The target is an RNA 2'-phosphotransferase from an unclassified Caudoviricetes virus.

Target sequence: MKLYHATDFDNLGKILAEGLKPSAGVIYLAESYEKALAFLSLRNVDTIVVLELEVDIEKCTESFDHNEKMFCSLFHFDTCRAWTYDKTIEVDDIDFSKARKYDRK

Starting nanobody, numbered sequentially along the chain: QVQLQESGGGLVEAGGSLRLSCLGSGLTEDFDFIGWFRQAPGKEREFVASIIFGRGSTNYADSVKGRFTISRDNAKNTVYLQMSSLKPEDTAVYYCAGFSGGRAVVWGQGTQVTVSS

This is the structural model for those sequences.
Amino acid sequence: MKLYHATDFDNLGKILAEGLKPSAGVIYLAESYEKALAFLSLRNVDTIVVLELEVDIEKCTESFDHNEKMFCSLFHFDTCRAWTYDKTIEVDDIDFSKARKYDRK
Amino acid sequence: QVQLQESGGGLVEAGGSLRLSCLGSGLTEDFDFIGWFRQAPGKEREFVASIIFGRGSTNYADSVKGRFTISRDNAKNTVYLQMSSLKPEDTAVYYCAGFSGGRAVVWGQGTQVTVSS
Repeated sequence: MKLYHATDFDNLGKILAEGLKPSAGVIYLAESYEKALAFLSLRNVDTIVVLELEVDIEKCTESFDHNEKMFCSLFHFDTCRAWTYDKTIEVDDIDFSKARKYDRK
Repeated sequence: QVQLQESGGGLVEAGGSLRLSCLGSGLTEDFDFIGWFRQAPGKEREFVASIIFGRGSTNYADSVKGRFTISRDNAKNTVYLQMSSLKPEDTAVYYCAGFSGGRAVVWGQGTQVTVSS
């Protein structure tokens, strides 16, 4: 299943070499580029990259840690679901050709 | 097609210096990011340094911080990695790679750096 992760563009070099590693025990995953970007938009990050990941959804846990109603209202989404994954997503499971850069400055 | 080519590798004594070059047509126009990576035999590829075009932001792995400097020369379409205070553990094949959204990552062929003790 394809899921999405937004992170600081400064992290891309390490991700290209080592894959995407959990931070504080988990990796947060979103339904689309726009929803991943929305989750990170509340942080002070100047340049964002959103990665497209191939993951086994059965090995993920749905997260309810965010305020879904707030995100749907602010960004005009119908849904804003999230999942966690507690292991490294290896380089071969990341399609860097579909990664998108978003520049806030 | 855009291609990247590394040069400047070689044999150097510990404590020495080398400058690697990554040459490619239209580097600043074709890429958002150029990075240096290295791979020693039997080990996984490791991030070394990167430069983000536009902002000019640079990033370094902790293992090379203070010893290596990444820079660019847009007139020559070249990104450099200046390596100083070299250690035997810096021995690896060094690759440059370019990222631009919507395209596959472009990797160079690699250049060997060997640091003797």

Every structure and binding effect here is a computer prediction, not a measurement.

## Position 102 in CDR3

Is Gly102Phe a predicted upgrade over the starting design? No, it's a steep downgrade. The binder's Gly102 makes a backbone hydrogen bond with target Ser97, while the mutant has no reliable bound structure. A bulky ring may not fit where the two backbones meet, or the loop may need glycine's flexibility. The starting design remains the running best.

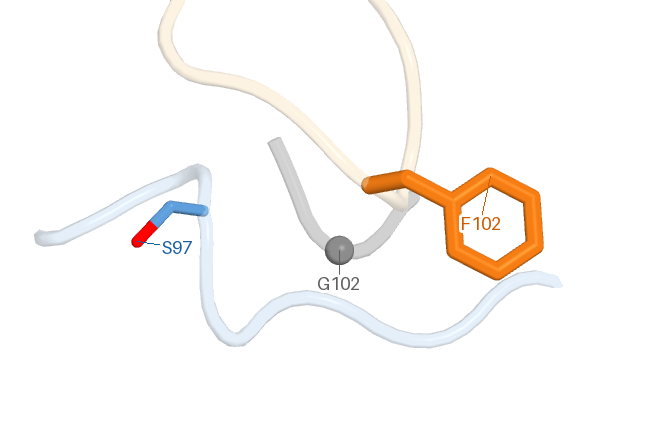
Gly102Phe beside target Ser97, with the old side chain in gray, the new one in orange and target residues in blue. The close-ups each come from a single predicted structure, whose polar contacts are dashed; the discussion ignores those that don't recur across predictions.

## Positions 33 and 101

Does Phe33Lys + Gly101Ser raise predicted binding? It doesn't; it lowers it sharply. Phe33, in the binder's CDR1, rests against Phe9, Gly13 and Leu16 on a target helix, while Gly101 in CDR3 only grazes target Ala99. The mutant cannot be placed with confidence. Putting a charge on that hydrophobic patch is the likelier culprit, though the two replacements are not separated here. Neither is kept.

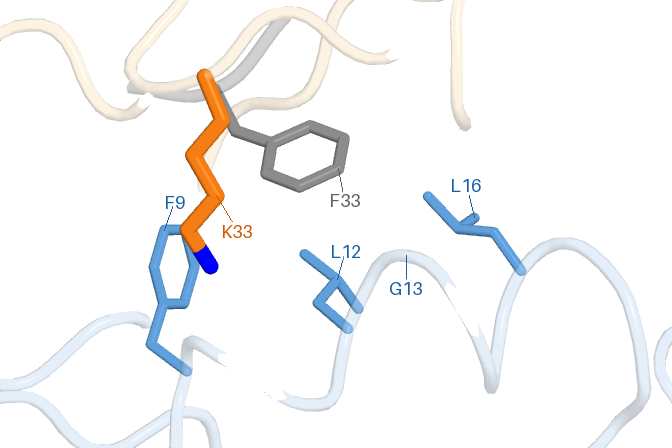
Phe33Lys, laid onto the earlier design's pose, with target Phe9, Leu12, Gly13 and Leu16.

## Position 33 in CDR1

Could you tell me whether Phe33Trp improves the modelled affinity? Yes, affinity improves. Tryptophan keeps the contacts with target Phe9, Gly13 and Leu16 and also reaches Leu12, so the larger ring probably covers the hydrophobic face of the helix more fully.

CDR2 adjusts too. Its Asn59 gains a hydrogen bond to the backbone of target Asp10, its Ile52 loses touch with that aspartate, and its Arg55 gives up a salt bridge to target Asp46. This mutant becomes the running best.

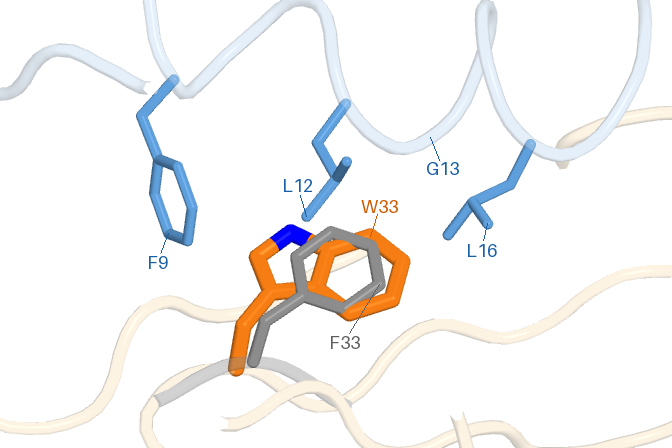
Phe33Trp with target Phe9, Leu12, Gly13 and Leu16.

## Position 59 in CDR2

Is it correct to say that Asn59Ile outperforms the running best in predicted binding? Incorrect; it underperforms. Isoleucine still lies against target Asp10, but its side chain cannot make asparagine's hydrogen bond to the backbone there. The binder's Arg55 picks up a salt bridge with Asp10, apparently too little to compensate. This spot seems to suit a polar partner, and Asn59 stays.

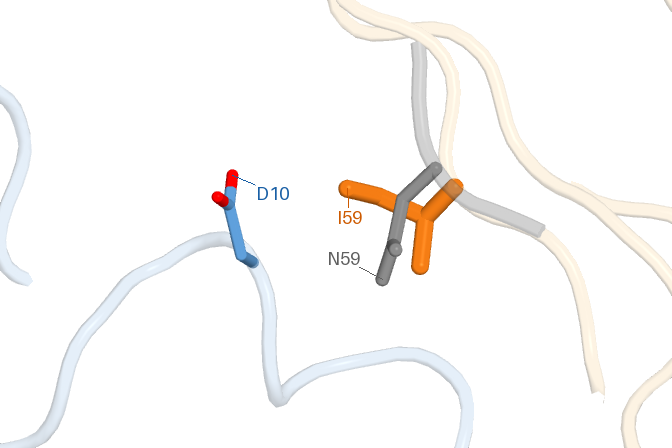
Asn59Ile beside target Asp10.

## Position 103 in CDR3

Is Arg103Leu an upgrade over the running best for computed binding? No, it's a large downgrade. In both designs this residue only brushes target Phe96 and Ser97, and the binder's Val105 even gains a contact with target Leu16. The contacts don't explain the drop. Arg103 stays.

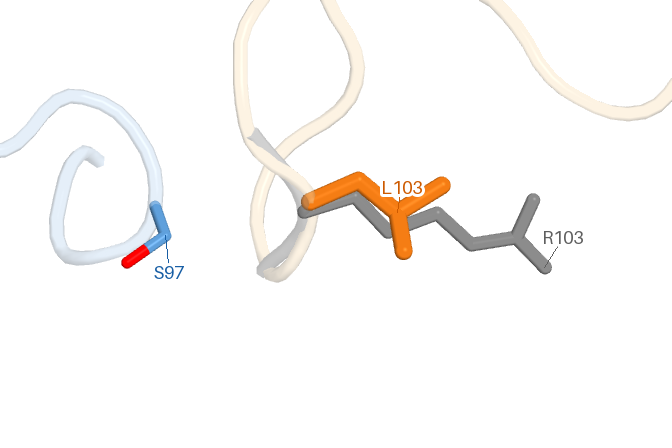
Arg103Leu near target Ser97.

## Position 99 in CDR3

Does Phe99Trp raise predicted binding? It does. The binder's Phe99 sits against target Phe9, Leu12 and Ala99. Tryptophan holds all three, extends to target Val49 and Lys101, and hydrogen-bonds to the backbone of target Phe96. The indole ring offers more surface and an NH donor that phenylalanine lacks, a plausible match for a hydrophobic site edged by exposed backbone.

Nearby, the binder's Gly102 gains a backbone hydrogen bond with target Ala99, and its Val105 meets target Leu16. The running best now carries both tryptophans.

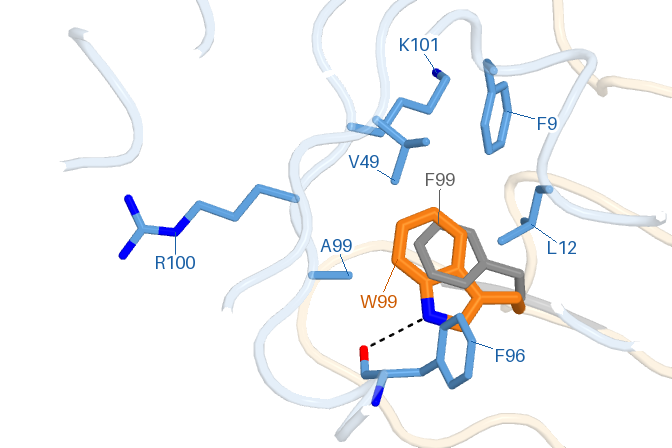
Phe99Trp with target Phe9, Leu12, Val49, Phe96, Ala99, Arg100 and Lys101.

## Position 104 in CDR3

Does Ala104Asn improve this binder's expected affinity? No, affinity is steady. Alanine skims target Ser97, and asparagine skims Asp95 and Phe96 as well without taking hold of any. The backbone bond between binder Gly102 and target Ala99 disappears at no evident cost. The replacement is not carried forward.

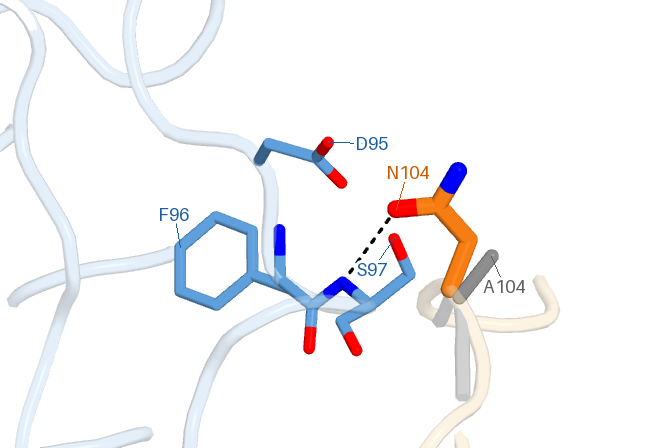
Ala104Asn near target Asp95, Phe96 and Ser97.

## Positions 55 and 102

Is it correct that Arg55Tyr + Gly102Ser outperforms the running best in modelled binding? Incorrect; it underperforms badly. The binder's Arg55 is only loosely in touch with target Asp46 and Thr47, and tyrosine leans on target Lys105 instead. Ser102 preserves glycine's backbone bond with target Ala99.

Little there accounts for so large a loss. Removing a positive charge near an aspartate could matter, as could adding a side chain at 102, which would fit the Gly102Phe result. The blame cannot be divided, and both replacements are dropped.

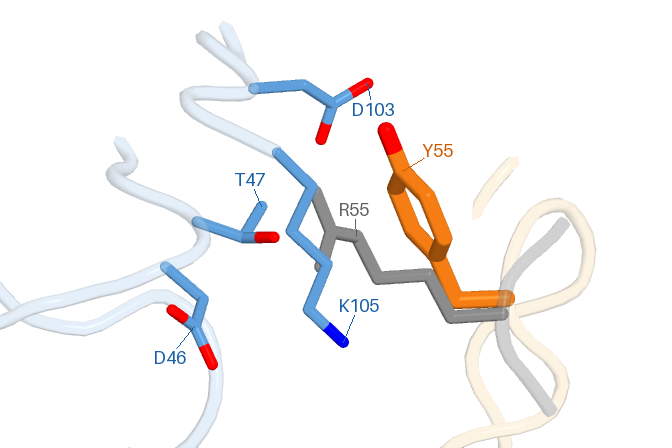
Arg55Tyr with target Asp46, Thr47, Asp103 and Lys105.

## Positions 32 and 99

Is Asp32Ala + Trp99Leu a predicted upgrade for binding? No, it's a severe downgrade, with no trustworthy pose. Alanine cannot form the salt bridge that CDR1's Asp32 makes with target Lys101. Leucine is too small to match Trp99's reach across target Phe9, Leu12, Val49, Ala99 and Lys101, and it has no side-chain donor for the Phe96 backbone. Either loss could contribute, and the running best is unchanged.

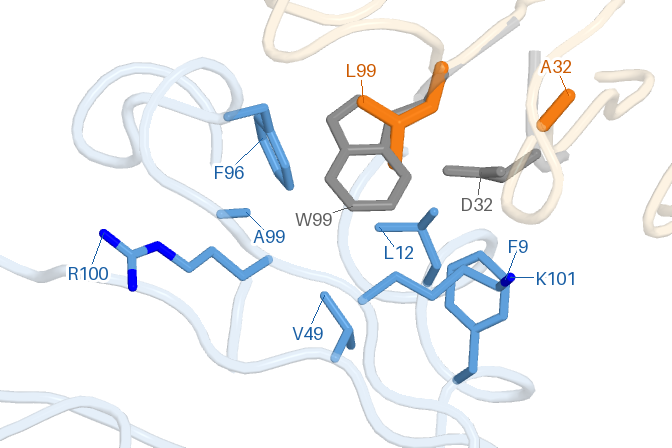
Asp32Ala + Trp99Leu, laid onto the earlier design's pose, with target residues including Phe9, Leu12, Phe96 and Lys101.

## Positions 32 and 103

Does Asp32Gln + Arg103Tyr raise computed binding? It doesn't; binding is flat. Glutamine stays against target Lys101 without the salt bridge, and tyrosine, like arginine, hardly engages target Phe96 and Ser97. The bond from binder Gly102 to target Ala99 is lost again.

Unless the two replacements offset each other, neither original charge is essential. That points to Trp99Leu as the likelier trouble in the previous mutant, and suggests that Arg103Leu's drop involves more than lost charge. Neither replacement is kept.

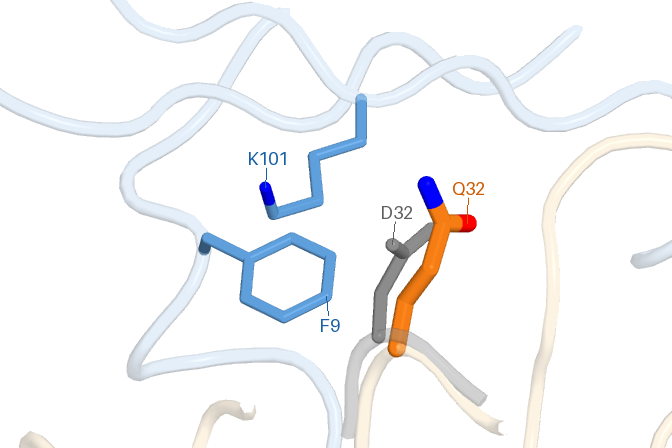
Asp32Gln with target Phe9 and Lys101.

## Positions 101 and 104

Can you tell me whether Gly101Ser + Ala104Pro improves predicted affinity? Yes, affinity improves. The binder's Gly101 has only glancing contact with target Ala99 and Lys101, whereas serine settles against Arg100 and Lys101 on the target strand and hydrogen-bonds to the Lys101 backbone. Proline turns alanine's light touch on target Ser97 into a firm one, and may stiffen CDR3.

The credit belongs to the pair, which joins the running best. Serine's presence here also strengthens the suspicion that Phe33Lys caused the earlier double mutant's collapse.

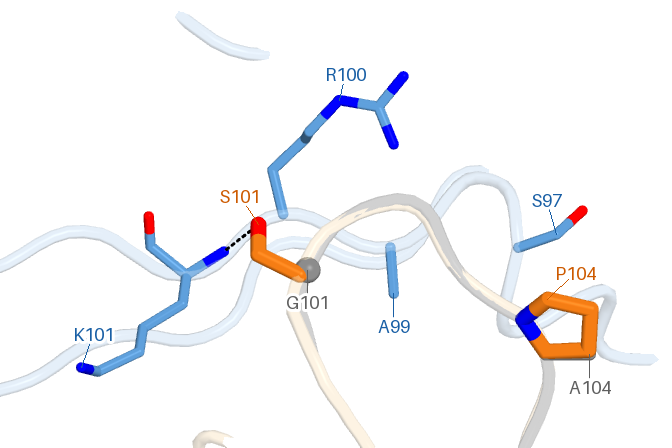
Gly101Ser + Ala104Pro with target Ser97, Ala99, Arg100 and Lys101.

## Position 101 in CDR3

Would it be correct to say that Ser101Leu beats the running best in predicted binding? Incorrect; it underperforms. Leucine loses serine's hydrogen bond and makes only faint contact with target Ala99, Arg100 and Lys101. The binder's Gly102 and Pro104 also let go of target Ala99 and Ser97, respectively, though its Trp99 gains contact with target Phe96. A bulky nonpolar side chain seems to ease the loop away from the strand. Ser101 stays.

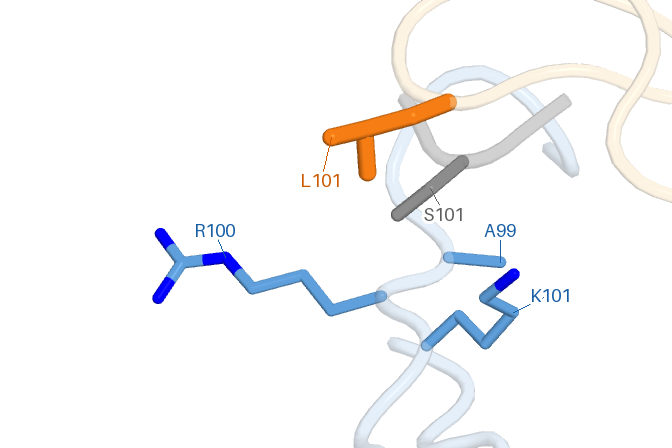
Ser101Leu with target Ala99, Arg100 and Lys101.

## Positions 30 and 34

Is Asp30Ser + Ile34Val an upgrade for modelled binding? No, it's a sideways move. Neither CDR1 position has lasting contact with the target before or after, which is probably why removing a charge and trimming a methyl group make no difference. The running best stands.

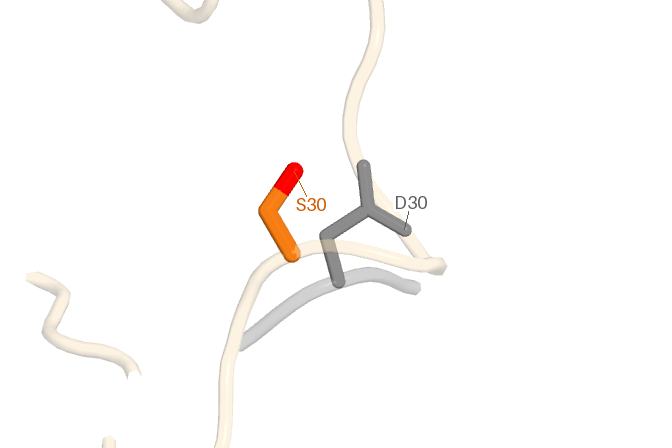
Asp30Ser, with no target residue close enough to be drawn.

## Positions 53 and 54

Does Phe53Leu + Gly54Asp raise predicted binding? It doesn't; binding is flat. In CDR2, position 53 stays clear of the target with either side chain. Gly54 has no steady contact either, but Asp54 forms a salt bridge with target Lys101. The binder's Asp32 loses its own bridge to that lysine, however, and the new charge sits near target Asp103. One bridge is traded for another, possibly with some repulsion, and the pair is not kept.

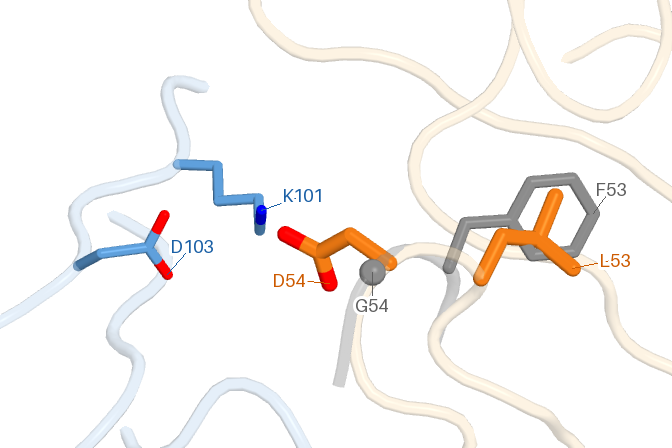
Phe53Leu + Gly54Asp with target Lys101 and Asp103.

## Positions 30 and 54

Does Asp30Ser + Gly54Asp improve the computed affinity? No, affinity is steady. Binder position 30 again makes no stable contact, while Asp54 again takes target Lys101 from binder Asp32 and lies close to the like-charged target Asp103. The same exchange in both mutants suggests that a second acid competes for the lysine without adding grip. Neither replacement is adopted.

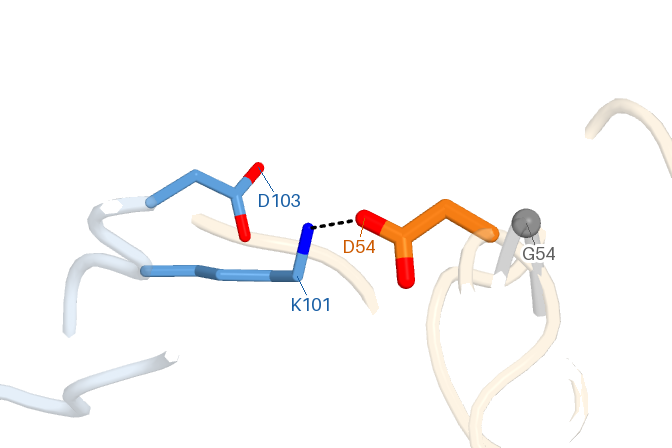
Gly54Asp with target Lys101 and Asp103.

## Positions 34 and 53

Is it correct that Ile34Val + Phe53Leu outperforms the running best in expected binding? Incorrect; performance is on par. Both replacements shrink hydrophobic binder side chains that have no steady hold on the target, and their smaller successors have none either. The running best stays as it is.

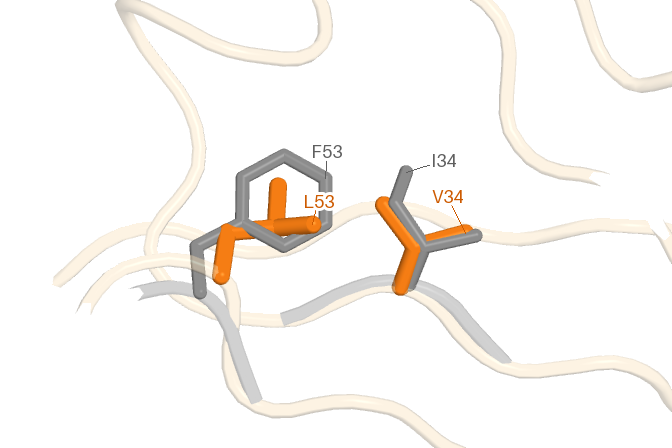
Ile34Val + Phe53Leu, with no target residue near enough to be drawn.

## What this target wants

The best design overall is Phe33Trp + Phe99Trp + Gly101Ser + Ala104Pro. It has a confidently modelled interface and is predicted to bind far better than the starting nanobody.

Its sequence: QVQLQESGGGLVEAGGSLRLSCLGSGLTEDFDWIGWFRQAPGKEREFVASIIFGRGSTNYADSVKGRFTISRDNAKNTVYLQMSSLKPEDTAVYYCAGWSSGRPVVWGQGTQVTVSS

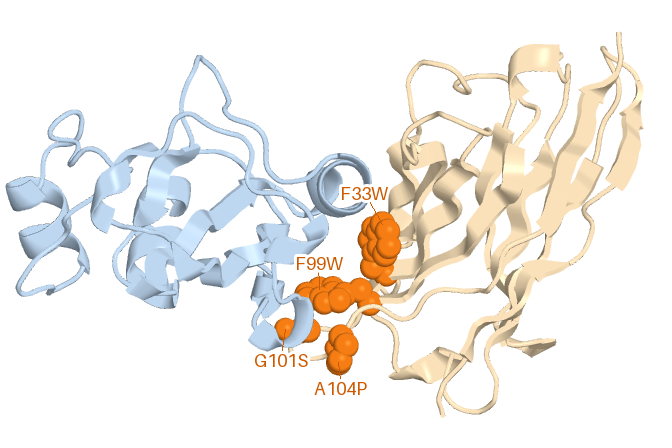
The final complex, with the target in pale blue, the binder in pale orange and side chains that differ from the start as orange spheres.

The predictions favor large aromatics over the target's hydrophobic patch around Phe9, Leu12, Gly13 and Leu16. Tryptophan beats phenylalanine at both binder positions 33 and 99, and at 99 it also bonds to the backbone of target Phe96. The binder's framework Phe37 and Phe47, along with Ile52 and Val105, cover more of the same helix, though these are never varied.

Around that core, the predictions favor small or polar residues that meet the target's backbone: Asn59 at target Asp10, Gly102 at target Ala99, and Ser101 at target Lys101, paired with Pro104 against target Ser97. The binder's Arg55, which hydrogen-bonds to target Thr47 in the final model, is safest left alone. Target Lys101 accepts a salt bridge from binder position 32 or 54, but shows no sign of rewarding a second acid, and the changes tried at binder positions 30, 34 and 53 make little difference.

On the binder, the predictions argue against aliphatic side chains at 59 and 101, phenylalanine at 102 and leucine at 103. With less certainty, since each comes in a double mutant, they also warn against a positive charge at 33, a smaller side chain at 99, and even serine at 102.